# Antibody Fv variants against a bacterial cytidine deaminase

A lysine projecting from a helix is the landmark of this site on bacterial cytidine deaminase. In the starting antibody Fv, aromatic side chains lie against it and the third heavy-chain binding loop hydrogen-bonds to it. The same helix presents an arginine and several acidic residues.

Target sequence: MAGIDRLNDDELIKEALRVLGNAYAPYSRFPVGAVVETEVGVFEGVNVENASYGLTICAERIAIGAAVTAGAREVRTVAVASTSSPPASPCGACRQVIAEFGGGARVLLVNQRGERVETSIEALLPDSFSFDPPPAREGGRS

Starting Fv: VH: QVQLVQSGAEVKKPGASVKVSCKASGYNFTSGYIHWVRQAPGQGLEWMGYILISAGVIKYNEKFRGKATMTSDTSASTAYMELSSLRSDDTAVYYCARITVEINGMDYWGQGTTVTVSS VL: DIVMTQSPSTLSASVGDRVTITCKASQDVFDWLAWYQQKPGKAPKLLISDADSLASGVPSRFSGSGSGTEFTLTISSLQPDDFATYFCQQGIGTPLTFGQGTKLEIK

Co-folded model of the target and the binder:
Amino acid sequence: MAGIDRLNDDELIKEALRVLGNAYAPYSRFPVGAVVETEVGVFEGVNVENASYGLTICAERIAIGAAVTAGAREVRTVAVASTSSPPASPCGACRQVIAEFGGGARVLLVNQRGERVETSIEALLPDSFSFDPPPAREGGRS
Amino acid sequence: QVQLVQSGAEVKKPGASVKVSCKASGYNFTSGYIHWVRQAPGQGLEWMGYILISAGVIKYNEKFRGKATMTSDTSASTAYMELSSLRSDDTAVYYCARITVEINGMDYWGQGTTVTVSS
Amino acid sequence: DIVMTQSPSTLSASVGDRVTITCKASQDVFDWLAWYQQKPGKAPKLLISDADSLASGVPSRFSGSGSGTEFTLTISSLQPDDFATYFCQQGIGTPLTFGQGTKLEIK
């Protein structure tokens, strides 16, 4: 069995922080980098903003899109890097996308100052999975 | 004592290839990154890419994609960079350097490998 | 690519002088900025990481400051051993990039 060793949390965090520098965020000035670890490998994304706000694509969705394109079906860990303090949580749409592929996924939230929050997609989408959409909610509030 | 020891100088003809080695000691080789940096004669420093050893994740500067191939051998604690289809403008000193996950700087460098490409 | 621009390209100074080298980034690199010293025929040596963190074994006359897009390396009292070329480097975006270098010549 050729095990691809999992990246440790510090490695995932470093990659998320590094890729953040490639974000396209001229409108919000809020760059976000994301790294997802899956059963087939590690994939990156950055937010790509658009002047039409509804066309903005968040970093987590880009990373998961790359992973699924490469054949992934199981998201194990998501690292999300931002410039905010405390580190920003995924938005509701990104939480739903993460949950589709990894109901047990660990979520690491970081910023460049070294602040770090470990949580899970289960915690970010409380009330479990149901066939009805969950109500909109504030995750880790500031 | 962290140390990166590179293979010796090489003189090559155009069209040949060369494989530079970078042997690490004094730390856990599978922890962190090996970066490759080149310096043409009288010029500044140019980043070529890195390998994150634990997972084999490789990032190339696009300028060197197809020219450089980065690999590692964890059992030998050694990183490699192969340059193919050498041209005279590949003449440079090639360095390996370490970045850890804790700091944002190349804290240990190899001594450099001079590659000279001449007819 | 994030372009790193150093000034000046060459600097002449006397032993004991306070020396300042600047580095500008074409976009926000936060504090992910390193400074290196390189002497002729030798590998670069890390002086400063994370904009202002002094590397192990580096004399305290070296200091770094700045964040975002503008950074400064300062040598508070120049010594003969400080003859070298200095490079800044951003570590936040790929490709990683270096400034073009500042050659410090000691009179």
């Amino acid at each position: 069995m050729a095990g691809i060793d999992r990246l440790n949390d510090d490695e995932l965090i470093k990659e998320a922080l590094r890729v953040l520098g490639n974000a396209y965020a001229p409108y919000s000035r809020f760059p976000v980098g994301a790294v997802v670890e899956t059963e087939v490998g590690v994939f990156e994304g950055v937010n790509v903003e658009n002047a039409s706000y509804g066309l903005t694509i968040c970093a987590e969705r880009i990373a998961i899109g790359a992973a699924v394109t490469a054949g992934a079906r199981e998201v194990r860990t998501v690292a999300v890097a931002s410039t905010s303090s405390p580190p920003a949580s995924p938005c509701g749409a990104c939480r739903q996308v993460i949950a589709e592929f990894g109901g047990g996924a660990r979520v690491l939230l970081v910023n460049q100052r070294g602040e770090r929050v470990e949580t899970s997609i289960e915690a970010l989408l409380p009330d479990s999975f149901s066939f009805d959409p969950p109500p909109a909610r504030e995750g880790g509030r500031s | 004592q962290v140390q990166l020891v590179q293979s010796g100088a090489e003189v090559k003809k155009p069209g040949a290839s060369v494989k530079v080695s970078c042997k690490a000691s004094g730390y856990n080789f599978t922890s962190g990154y090996i970066h490759w940096v080149r310096q043409a004669p009288g010029q500044g420093l140019e980043w070529m890419g890195y390998i994150l050893i634990s997972a084999g994740v490789i990032k190339y500067n696009e300028k060197f994609r197809g020219k450089a191939t980065m690999t590692s051998d964890t059992s030998a604690s050694t990183a490699y960079m192969e340059l193919s289809s050498l041209r005279s403008d590949d003449t440079a000193v090639y360095y390996c350097a370490r970045i850890t996950v804790e700091i944002n700087g190349m804290d240990y460098w190899g001594q450099g490998t001079t590659v000279t490409v001449s007819s | 690519d994030i372009v790193m621009t150093q000034s000046p390209s060459t600097l002449s100074a006397s032993v004991g002088d306070r020396v300042t080298i600047t580095c500008k980034a074409s976009q926000d690199v936060f504090d992910w900025l390193a400074w290196y010293q390189q002497k002729p025929g030798k590998a670069p040596k890390l002086l400063i990481s994370d904009a202002d963190s002094l590397a192990s074994g580096v004399p305290s006359r070296f200091s770094g400051s700045g964040s975002g897009t503008e950074f400064t390396l300062t040598i508070s009292s120049l010594q003969p051993d400080d003859f070298a070329t200095y490079f800044c480097q951003q570590g936040i975006g790929t490709p990683l990039t270096f400034g073009q270098g500042t050659k410090l010549e000691i009179k």

HC and LC mark the binder's heavy and light chains, and residues without a chain label belong to the target. Numbering is sequential along each chain and follows no antibody scheme. The structures are computed, and every verdict on binding is inferred from them without any measurement. Each mutant is made from the template, the best design so far, and compared with it.

## 1. HC V101N

HC V101, in CDR-H3, rests against the target's D10 and E11. Changing it to asparagine is predicted to make the binder less sticky toward the target.

The mutant cannot be placed reliably, so its contacts are unknown. Asparagine lacks valine's branch next to the backbone, which may help shape the loop. The template keeps valine.

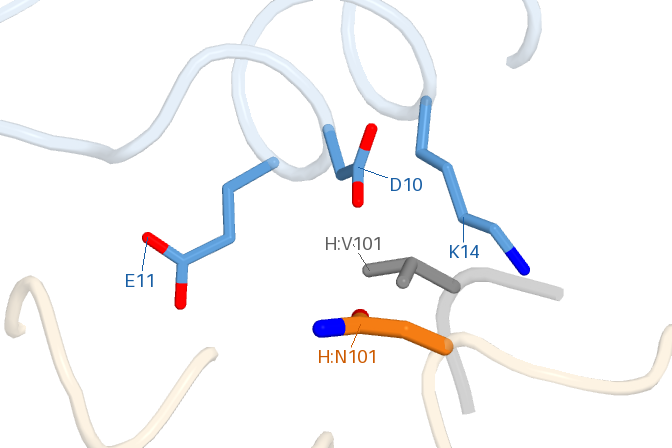
Close-up of HC V101N with target D10, E11 and K14, showing the old side chain in gray, the new one in orange and target residues in blue. Each close-up shows one of several predicted models, with close polar atoms joined by dashes; the text goes by what most predictions agree on, which may be fewer bonds.

## 2. HC H35Y

HC H35, in CDR-H1, only grazes R18. With tyrosine here, the binder's modelled hold on the target is weaker.

No dependable binding geometry emerges. This position usually lies close to where the two antibody domains meet, so a larger ring may crowd the floor of the binding site. Histidine stays.

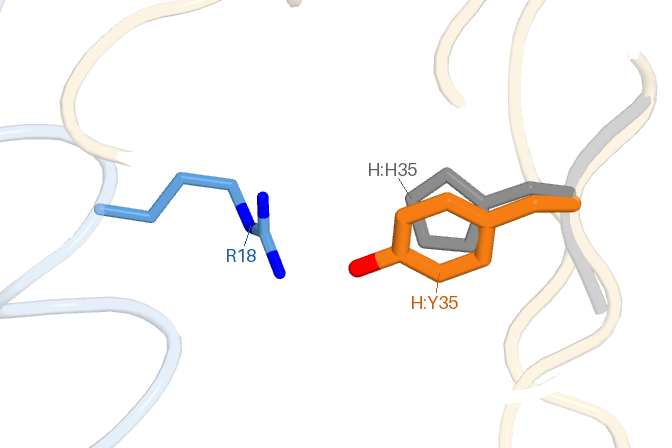
HC H35Y near target R18, with the mutant laid onto the template's pose.

## 3. HC K59I

HC K59, in CDR-H2, forms a salt bridge with E44 on a target strand. Against the template, isoleucine here likely loses on predicted binding.

The mutant's placement is uncertain, but an uncharged side chain cannot make that bridge. Losing the charge pair is the simplest explanation, and lysine is retained.

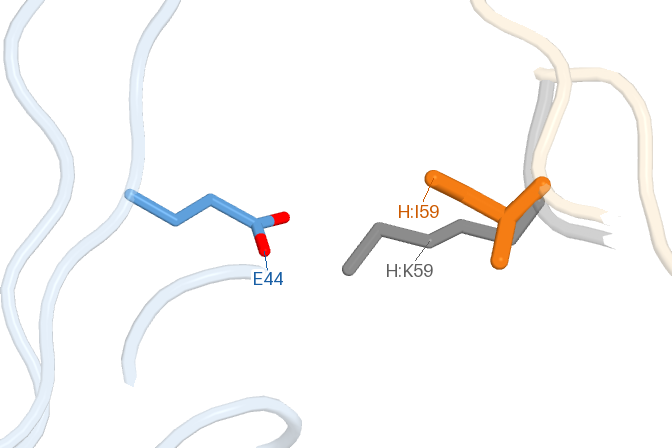
HC K59I near target E44, with the mutant superimposed on the template's pose.

## 4. HC T100W

HC T100, in CDR-H3, hydrogen-bonds to K14 through its backbone. Predicted binding deteriorates when it becomes tryptophan.

The resulting complex is too uncertain to read contacts from. Tryptophan has the same backbone groups, but its bulk could push the loop away from the shape that presents them to K14. The change is dropped.

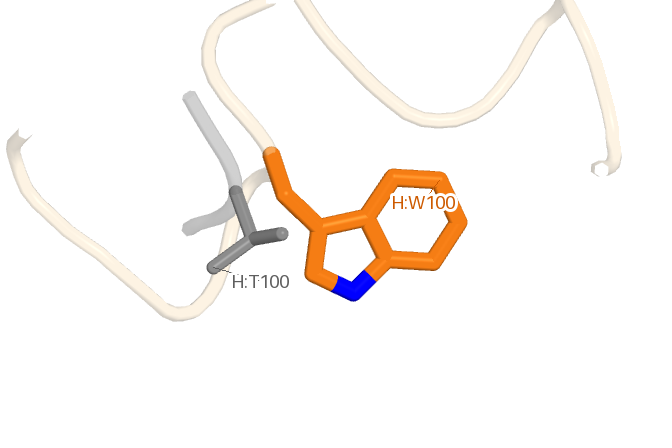
Close-up of HC T100W, with no target residue near enough to be drawn.

## 5. HC I103P

HC I103 makes another backbone hydrogen bond from CDR-H3 to K14. Proline in its place is expected to leave the binder less sticky.

There is no trustworthy pose to inspect. Proline restricts backbone angles and removes the amide hydrogen, either of which might distort the loop around the lysine. The template keeps isoleucine.

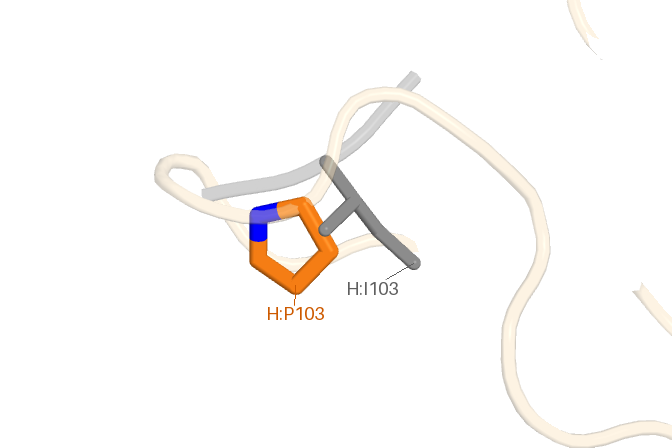
Close-up of HC I103P, with no target residue within drawing range.

## 6. HC T100D

This mutant puts aspartate at HC T100, whose backbone bonds to K14. The binder's computed hold on the target is weaker, so threonine stays.

The Fv again has no well-defined position on the target. An acid near a lysine helps only if it can point toward it. Since both tryptophan and aspartate fare worse, threonine's compact, branched shape may be what supports this loop.

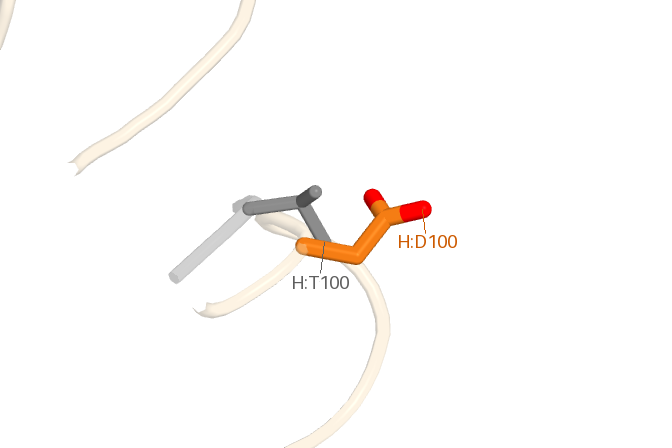
Close-up of HC T100D, with no target residue close enough to appear.

## 7. LC W32V

LC W32, in CDR-L1, lies across K14, L17 and R18. Valine here likely loses to the template on predicted binding.

No convincing complex is obtained. Tryptophan's broad ring can cover a leucine together with the hydrocarbon stems of lysine and arginine, a span that valine is probably too small to match. Tryptophan is kept.

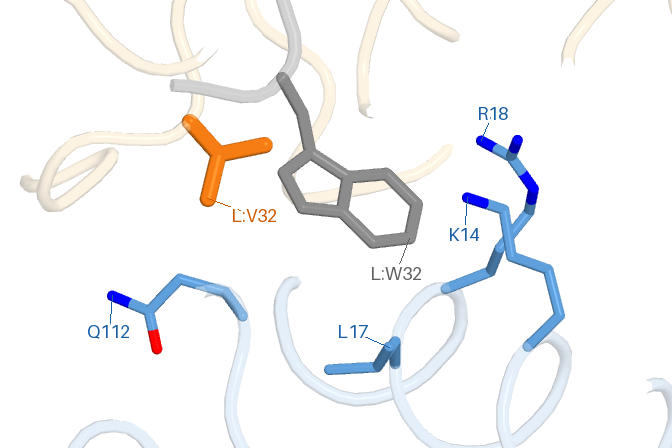
LC W32V with target K14, L17, R18 and Q112.

## 8. LC I92L

LC I92, in CDR-L3, makes only glancing contact with L17, R18, V19 and G21. After the change to leucine, predicted binding improves greatly.

LC L92 settles against G21. Glycine has no side chain and leaves an open patch on the helix, which leucine, branching farther from the backbone, may fit better than isoleucine does. Elsewhere, a close approach between the like charges of HC E102 and target D10 disappears, which could also contribute. This mutant becomes the template.

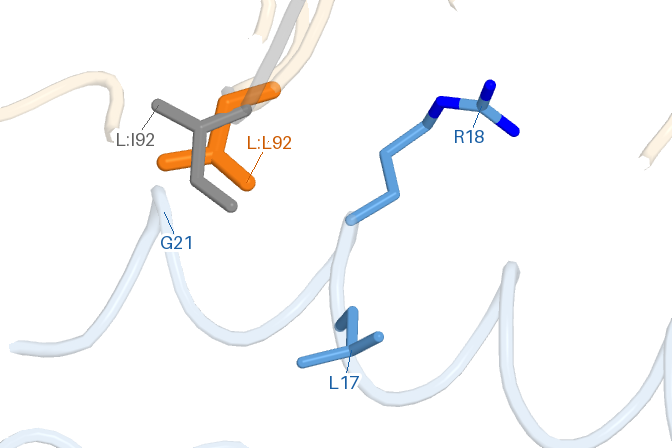
LC I92L with target L17, R18 and G21.

## 9. HC V57L

HC V57, in CDR-H2, just brushes E15 and V42. Leucine here renders the binder stickier in the prediction.

HC L57 now sits against E15, while HC L52 gives up its own contact with that residue. The extra carbon plausibly lets the side chain reach the glutamate's hydrocarbon stem and close a gap. The change joins LC I92L in the template.

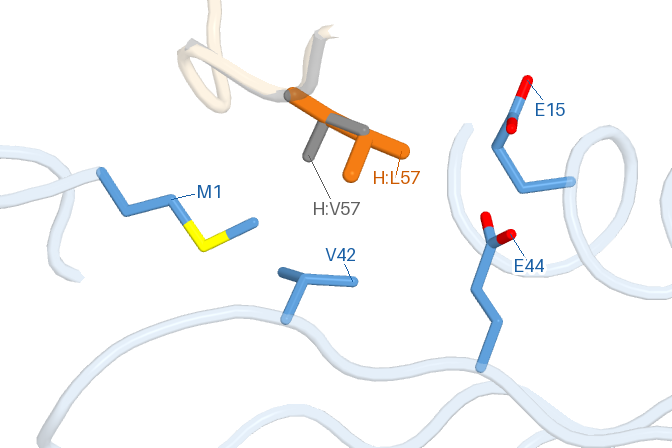
HC V57L with target M1, E15, V42 and E44.

## 10. HC I99E

HC I99, at the start of CDR-H3, has only marginal contact with K14. In the glutamate mutant, the binder's predicted hold is stronger.

HC E99 forms salt bridges with K14 and R18, which lie a helical turn apart. A carboxylate probably suits this positive patch better than a hydrocarbon does. HC L52 also regains contact with E15, and HC K59 adds a salt bridge to that same residue. The change is carried forward.

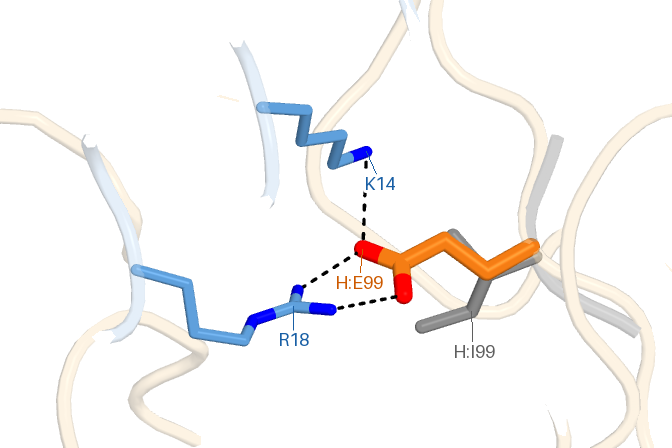
HC I99E with target K14 and R18.

## 11. LC F30N

LC F30, in CDR-L1, leans on L20 and the target loop residues T83 and Q112. Asparagine here likely ties with the template on predicted binding.

LC N30 keeps only the Q112 contact, while HC A55 picks up one with V42. The ring's wider coverage seems to add little, or the gain elsewhere offsets its loss. The template keeps phenylalanine.

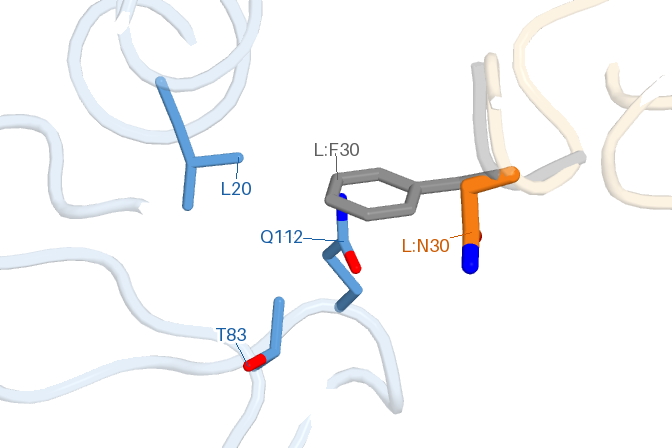
LC F30N with target L20, T83 and Q112.

## 12. LC T94Y

LC T94, in CDR-L3, hydrogen-bonds to N22 through both its backbone and its side chain. Computed binding remains comparable after the change to tyrosine.

LC Y94 preserves the backbone bond, lies along R18 and V19, and trades the side-chain bond to N22 for one to E15. Its neighbors give ground: HC Y50 loses its contact with R18, HC L52 its contact with E15, and HC K59 its salt bridge to E15. The gains and losses appear to cancel, and threonine stays.

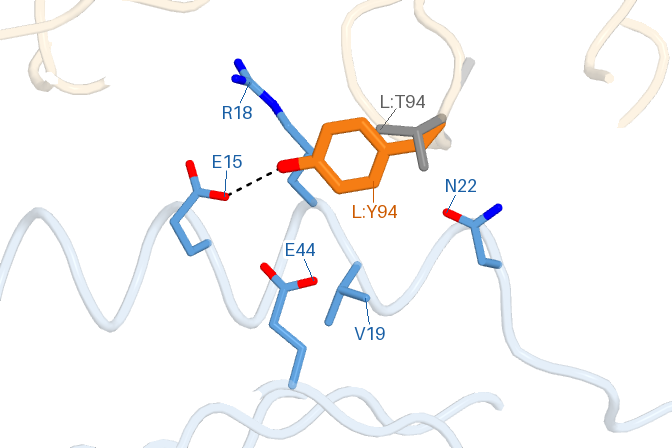
LC T94Y with target E15, R18, V19, N22 and E44.

## 13. HC L52V

HC L52, in CDR-H2, rests on E11 and E15. Shortening it to valine is predicted to make the binder no more or less sticky.

HC V52 touches L7 and E11, and HC A55 gains contact with R6. This part of the site seems to accept either aliphatic side chain by redistributing its contacts. The template is unchanged.

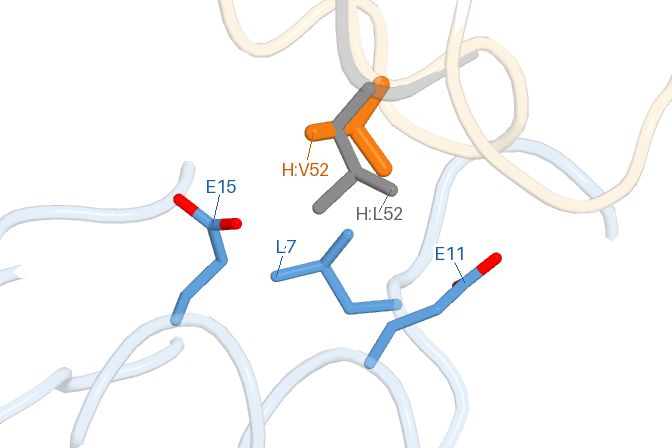
HC L52V with target L7, E11 and E15.

## 14. HC V101T

In the current template, HC V101 sits against E11. With threonine in its place, the binder's modelled hold is essentially unchanged.

HC T101 contacts both D10 and E11. Threonine is polar like asparagine but branched like valine, which suggests that shape matters more than hydrophobicity here. The comparison is imperfect because asparagine was tested in an earlier template. Valine is retained.

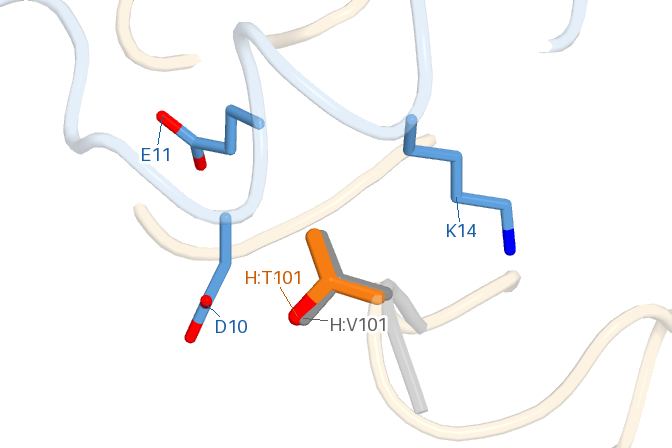
HC V101T with target D10, E11 and K14.

## 15. LC F30L

Here leucine replaces LC F30, the ring that covers L20, T83 and Q112. Against the template, this change likely ties on predicted binding.

LC L30 touches only Q112, as asparagine does. With both a polar and a nonpolar replacement tolerated, the contacts with L20 and T83 look dispensable. The template stays as it is.

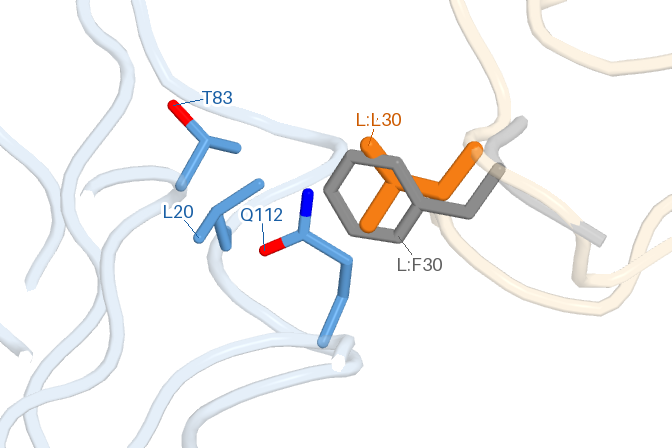
LC F30L with target L20, T83 and Q112.

## The resulting design

The best design in the series carries LC I92L, HC V57L and HC I99E. Its predicted binding is far better than that of the starting Fv, and its interface is modelled with confidence.

Final Fv: VH: QVQLVQSGAEVKKPGASVKVSCKASGYNFTSGYIHWVRQAPGQGLEWMGYILISAGLIKYNEKFRGKATMTSDTSASTAYMELSSLRSDDTAVYYCARETVEINGMDYWGQGTTVTVSS VL: DIVMTQSPSTLSASVGDRVTITCKASQDVFDWLAWYQQKPGKAPKLLISDADSLASGVPSRFSGSGSGTEFTLTISSLQPDDFATYFCQQGLGTPLTFGQGTKLEIK

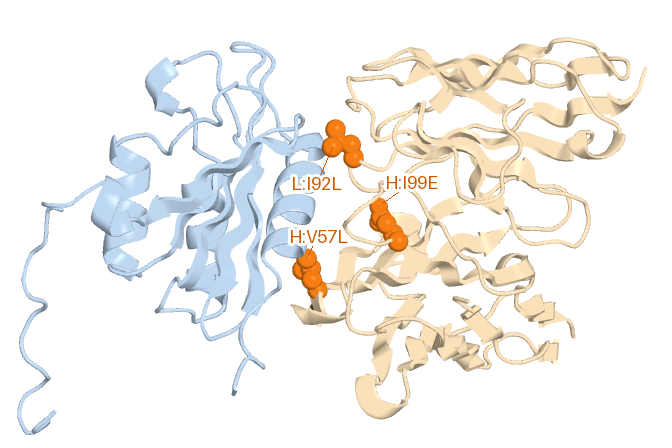
The whole final complex, with the target in pale blue, the binder in pale orange and the side chains that differ from the start as orange spheres.

## What this target wants from a binder

The predictions favor a binder organized around K14 and R18. Glutamate at HC 99 pairs with both charges, a broad aromatic at LC 32 lies against both residues, and CDR-H3 bonds to K14 through HC N104 and the backbones of HC T100 and HC I103. For the acidic residues, they favor lysine at HC 59, bridging E15 and E44, and leucine at HC 57 against E15. HC Y33 and HC Y50 also hydrogen-bond to E15, though neither is varied here. Farther along the helix, leucine at LC 92 fits against G21 and brings the largest predicted gain.

The predictions disfavor tryptophan or aspartate at HC 100, asparagine at HC 101 and proline at HC 103, all of which may disturb CDR-H3. They also argue against tyrosine at HC 35, a small side chain at LC 32 and a hydrophobic replacement for HC K59. There is more latitude at LC 30, LC 94 and HC 52, and for threonine at HC 101, where contacts rearrange without a clear change in predicted binding.